# A helical minibinder against a Mycoplasmopsis ABM domain-containing protein

Target, an ABM domain-containing protein from Mycoplasmopsis: MIYAIFRKVKIKLESKSIFEKTVSLWIDEVKKEEYNLSFDGYWVNDNTFIFMERWSTLEKYKKFAKKEEVILQWKSLAKYFSEEIKTYEGNTIC

Starting binder: SKEKEKLEKIEDVVLELMRIVMMMMRAARKKGGDGEEAEEVVEILLPMMKILDAILEAIMKAKENN

Predicted starting complex, target first:
Amino acid sequence: MIYAIFRKVKIKLESKSIFEKTVSLWIDEVKKEEYNLSFDGYWVNDNTFIFMERWSTLEKYKKFAKKEEVILQWKSLAKYFSEEIKTYEGNTIC
Amino acid sequence: SKEKEKLEKIEDVVLELMRIVMMMMRAARKKGGDGEEAEEVVEILLPMMKILDAILEAIMKAKENN
């Protein structure tokens, strides 16, 4: 079992270009974590973006997620969100 | 416009600086883990990330006016 995270957000139209650059930088950085199995970001339409993360365990994810620099980076990205639609987190059954 | 193109070049430099600061914080954590020494380095570098983020936002707003 691994720990999976799904996050769906709407992005401010005026921020789309800078959001793409900053989120790409962040995804590249997170993927360097030993216990991150994957991190993908993609558009489902012109302003709706999905984050999909997979971590080896919930414990490893929590240890990473509570670091000050990680919290700051999510706050910085959130300035570009017009709406936070959904977040789901859980252990996979397979 | 020329002003927008200059702002985009500056934006790219700011993004690269942010990448470097992130790399420095990662290096500190790799060396010290969650220890006091690693936390101290991160505490010094976090204000730099905040400044770079503020500059990036200012650039975005300036591009909207051009």
């Amino acid at each position: 079992m691994i720990y999976a995270i799904f996050r769906k957000v709407k992005i401010k139209l005026e921020s789309k270009s800078i959001f793409e650059k900053t989120v790409s930088l962040w995804i590249d950085e997170v993927k360097k974590e030993e216990y991150n199995l994957s991190f993908d970001g993609y558009w489902v339409n012109d302003n709706t973006f999905i984050f999909m993360e997979r971590w080896s365990t919930l414990e490893k994810y929590k240890k990473f997620a509570k670091k000050e620099e990680v919290i700051l980076q999510w706050k910085s990205l959130a300035k570009y969100f017009s709406e936070e639609i959904k977040t789901y987190e859980g252990n996979t059954i397979c | 416009s020329k002003e927008k193109e200059k702002l985009e070049k500056i934006e790219d430099v700011v993004l690269e600086l942010m990448r470097i600061v992130m790399m420095m914080m990662r290096a500190a954590r790799k060396k010290g883990g969650d220890g006091e020494e690693a936390e101290e380095v991160v505490e010094i570098l976090l204000p730099m990330m905040k400044i770079l983020d503020a500059i990036l936002e200012a650039i975005m707003k300036a591009k909207e006016n051009n």

The site is largely helical. One stretch of the target presents the nonpolar I18 and L25 among the charged E14, K21, E29 and K32, while another presents L72 and Y80 alongside E68, E69, Q73, S76 and K79. The 66-residue binder lays two helices across this surface.

All structures and outcomes here are computed, and none of these binders has been made or assayed. Each mutant is compared with the reference, the best design up to that point.

## 1. E64->D

Near the end of the binder's second helix, E64 rests against the target's E14, placing negative charges side by side. The E64->D mutant ranks about level with the starting design, which remains the reference. The shorter aspartate only grazes E14, while binder M60 loses target Y80 and binder K63 approaches the like-charged target K21. Any relief from repulsion may be small or offset.

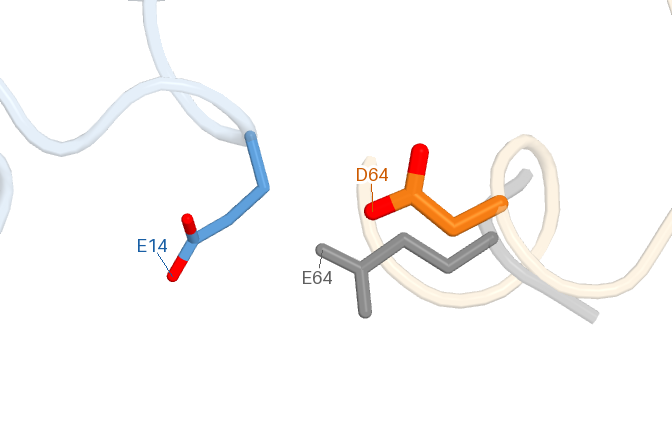
E64->D beside target E14, with the old side chain in gray, the new one in orange and target residues in blue. These views use one predicted model apiece and draw its polar contacts as dashes; the description keeps to bonds found in a majority of the models.

## 2. E11->P

In the first helix, binder E11 lies against target I18 and forms a salt bridge with K21. E11->P is predicted to weaken binding greatly and is discarded. Proline makes no lasting contact with the target, and binder M60 loses target S15 and Y80. Lacking a backbone amide hydrogen, proline probably disturbs the helix as well as removing the salt bridge.

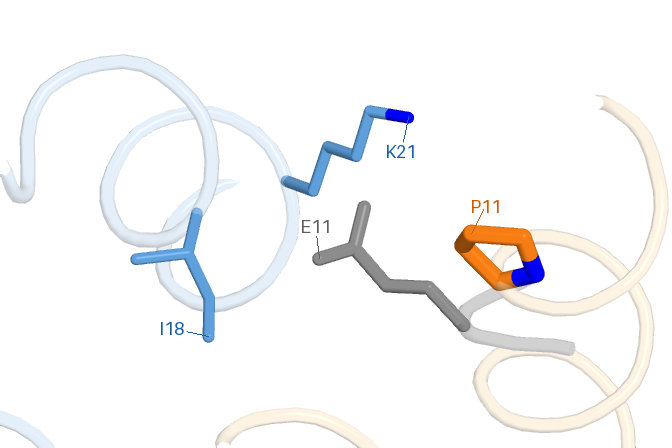
E11->P with target I18 and K21.

## 3. M25->F

M25, on the binder's first helix, touches target E69. With M25->F, the design comes out ahead in the prediction and becomes the reference. The ring also lies on E69, and binder M49 now reaches target L72, although salt bridges from binder R26 to target E33 and from binder D34 to target K63 disappear. A broad, rigid ring may cover the glutamate's methylene groups better than a flexible methionine does.

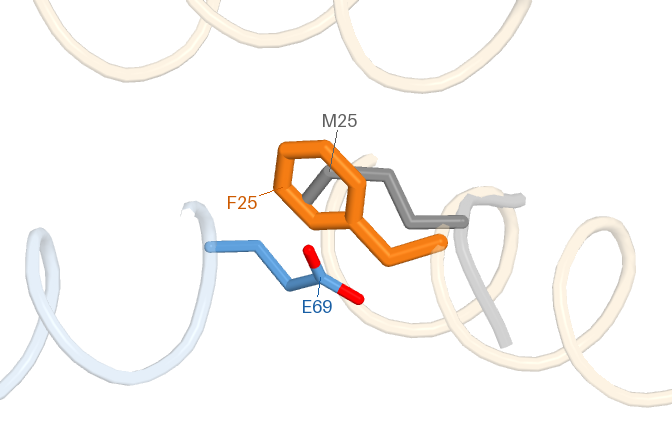
M25->F beside target E69.

## 4. L46->M

Binder L46 sits in the second helix against target E68 and E69. L46->M leaves the ranking essentially unchanged, so leucine stays. Methionine keeps these neighbors and extends to target L72, but the cost of ordering a more flexible chain may cancel the added contact.

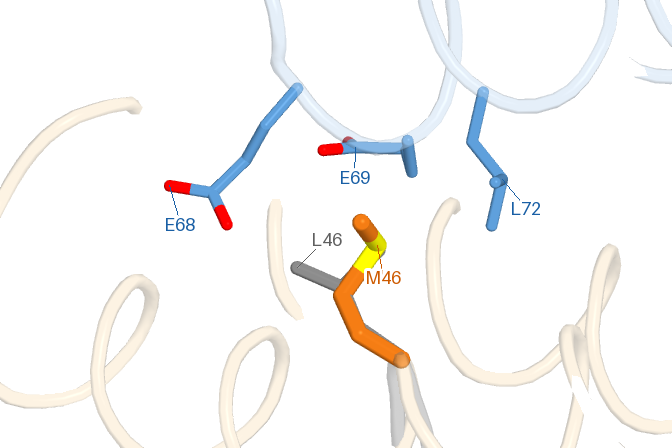
L46->M with target E68, E69 and L72.

## 5. K50->M

One turn along, binder K50 leans on target L72. The K50->M mutant ties with the reference in silico and is not kept. Methionine touches the same leucine, suggesting that this contact uses the lysine's hydrocarbon stem and has little need of its charge.

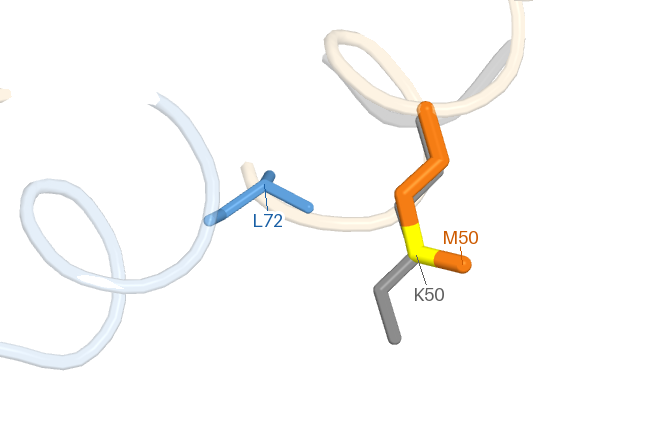
K50->M beside target L72.

## 6. E11->P

E11->P now enters the binder carrying F25, where E11 still touches target I18 and pairs with K21. The mutant ranks far lower, and glutamate is retained. Proline again has no stable partner, but this time no contacts are lost elsewhere. That points to a local cause, though the missing contacts cannot be separated from possible helix strain.

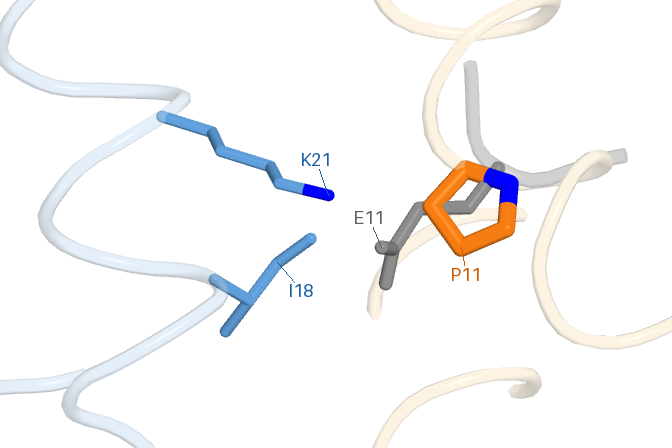
E11->P and the target's I18 and K21.

## 7. V42->F

V42, in the binder's second helix, meets target E69. V42->F underperforms in silico and is dropped. Phenylalanine keeps the E69 contact without finding another partner, while binder R26 regains its salt bridge to target E33. These contacts do not explain the decline; the ring may simply be too bulky here.

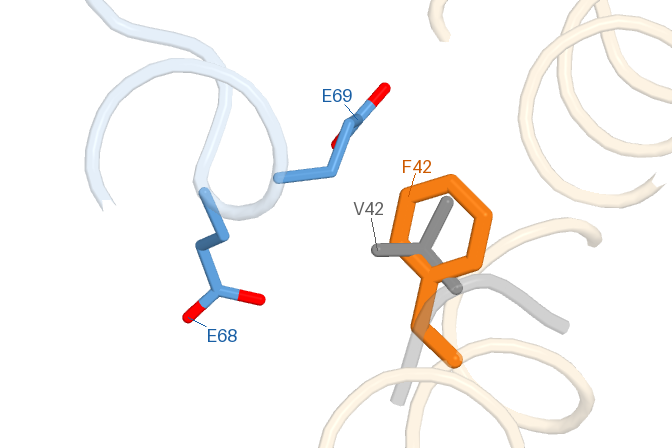
V42->F near target E68 and E69.

## 8. M60->D

Late in the second helix, binder M60 spans target S15, I18 and Y80. After M60->D the prediction is much the same, and the reference stands. Aspartate retains only I18, which suggests that methionine's wider reach contributes little.

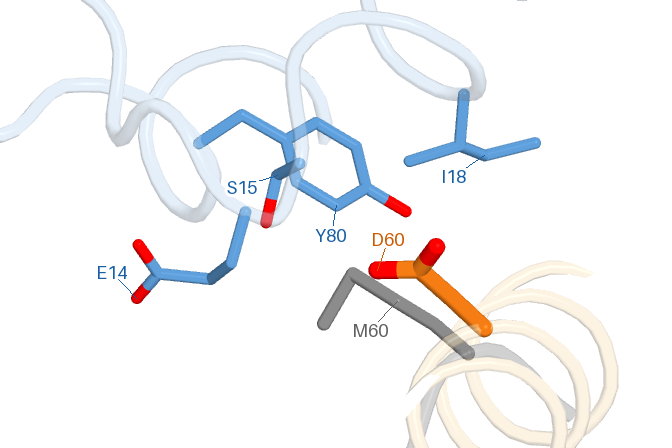
M60->D among target E14, S15, I18 and Y80.

## 9. M60->N

M60->N puts a neutral amide in place of the same binder methionine, which touches target S15, I18 and Y80. This mutant also ranks alongside the reference and is not adopted. Asparagine, like aspartate, contacts only I18. The position appears tolerant of shorter polar side chains, charged or not.

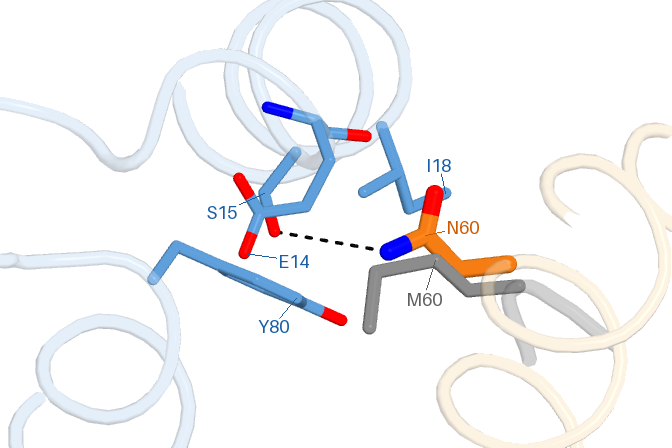
M60->N among target E14, S15, I18 and Y80.

## 10. R26->E

On the first helix, binder R26 forms a salt bridge with target E29 and lies against K32 despite their shared positive charge. R26->E comes out behind in the prediction, so arginine remains. Glutamate still touches K32 but forms no salt bridge with it, and now sits close to the negative E29. Exchanging attraction for repulsion is the likely cost.

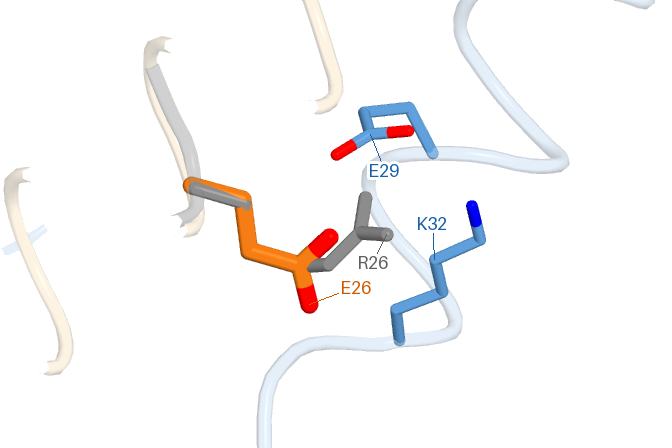
R26->E with target E29 and K32.

## 11. M49->F

M49, midway along the binder's second helix, contacts target L72. M49->F is predicted to strengthen binding and joins F25 in the new reference. The ring covers target L72, Q73 and S76, and binder R26 settles against target E29. The gain probably comes from a flat side chain bridging successive turns of the target helix.

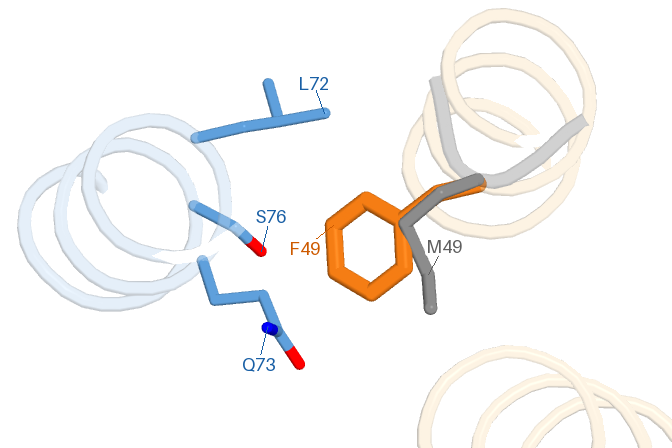
M49->F with target L72, Q73 and S76.

## 12. K50->R

K50->R preserves the positive charge of the binder lysine that rests on target L72. It makes no appreciable difference in silico, and lysine is kept. Arginine touches L72 just as lysine and methionine do, consistent with a contact that several long side chains can supply.

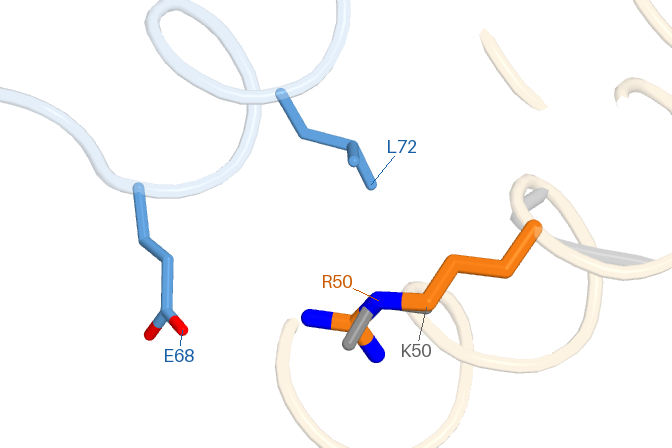
K50->R near target E68 and L72.

## 13. M22->F

From the first helix, binder M22 reaches both stretches of the site, touching target L25, E29 and Q73. The M22->F mutant ranks worse and is set aside. Its ring keeps those partners and adds target W26, but binder R26 no longer nestles against E29, and binder D34, in the loop, loses a salt bridge to target K67. Accommodating the rigid ring may displace other parts of the interface.

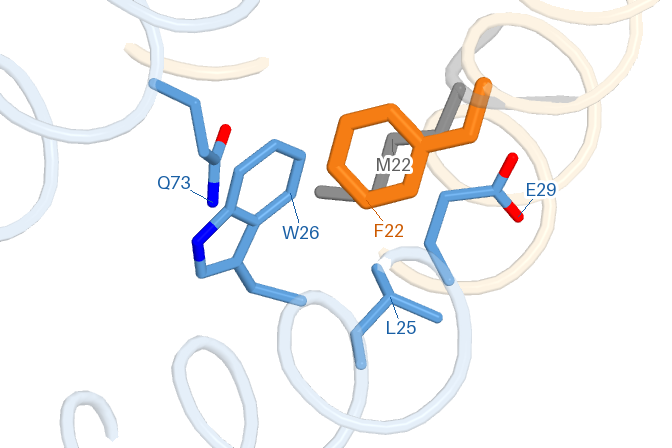
M22->F among target L25, W26, E29 and Q73.

## 14. F49->L

Binder F49 lies across target L72, Q73 and S76. With F49->L the design falls far behind in the prediction, and phenylalanine stays. Leucine holds L72 and Q73 but misses S76. Added salt bridges from binder D12 to target K21 and from binder R26 to target E33 do not compensate. Since methionine also ranks below phenylalanine here, the ring's size and shape seem to matter beyond hydrophobicity alone.

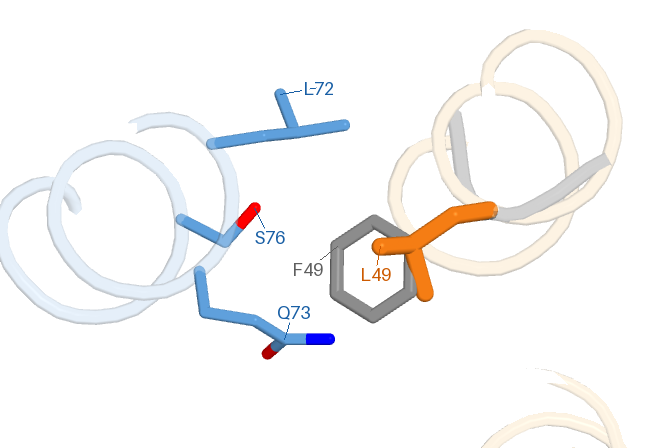
F49->L with target L72, Q73 and S76.

## 15. L56->E

In the second helix, binder L56 makes a nonpolar contact with target I18. L56->E is predicted to weaken binding and is not carried forward. Glutamate still touches I18, hydrogen-bonds to target Y80 and pairs with K79. Although further polar contacts appear elsewhere, binder E11 and E57 lose their salt bridges to target K21 and K79, respectively. Those losses, with the cost of stripping water from a carboxylate beside I18, may outweigh the gains.

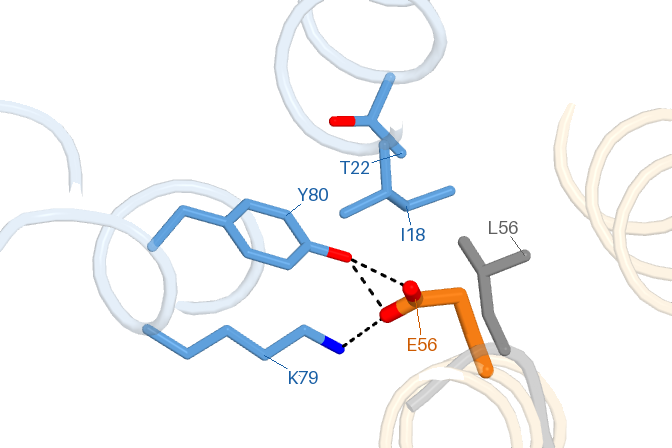
L56->E among target I18, T22, K79 and Y80.

## 16. E43->I

Binder E43, on the second helix, lies near the similarly charged target E68. E43->I ranks on a par with the reference, which is retained. Isoleucine removes the like-charge pairing but only brushes E68, suggesting that the repulsion is mild and that little packing is gained.

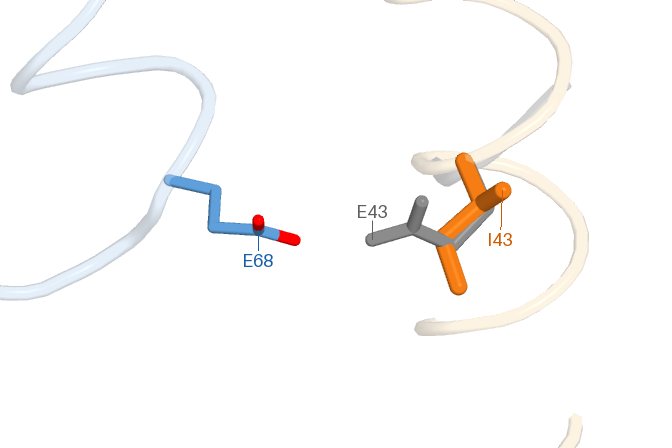
E43->I beside target E68.

## The resulting design and what the target favors

The best design overall carries M25->F and M49->F, and it outperforms the starting binder in silico with a confidently predicted interface.

Final binder: SKEKEKLEKIEDVVLELMRIVMMMFRAARKKGGDGEEAEEVVEILLPMFKILDAILEAIMKAKENN

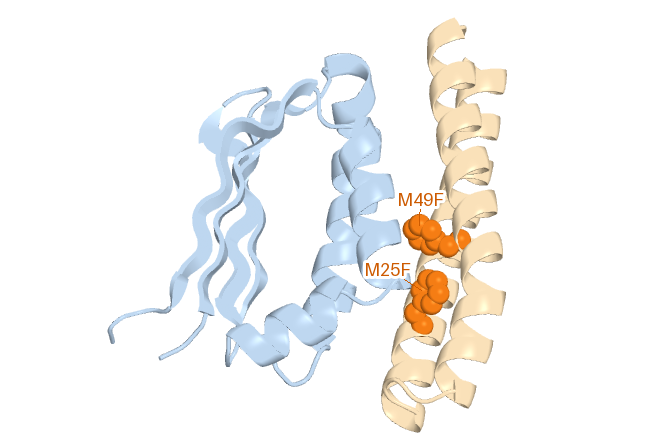
The final complex, with the target in pale blue, the binder in pale orange and the side chains that differ from the start as orange spheres.

The predictions favor phenylalanine at binder position 25, against target E69, and at position 49, across target L72, Q73 and S76. Around these rings they prefer, over the alternatives tried, a flexible methionine at binder position 22, a compact valine at 42 and a nonpolar leucine at 56. They also favor complementary charges, with binder E11 facing target K21 and binder R26 facing target E29. Binder positions 43, 46, 50, 60 and 64 tolerate the changes examined without gaining from them.

In the binder, the predictions argue most strongly against proline at helical position 11 and leucine in place of the ring at 49. They also disfavor glutamate at 26 or 56 and phenylalanine at 22 or 42. As modelled, this target rewards aromatic packing at particular positions, while an added contact alone does not assure a better design.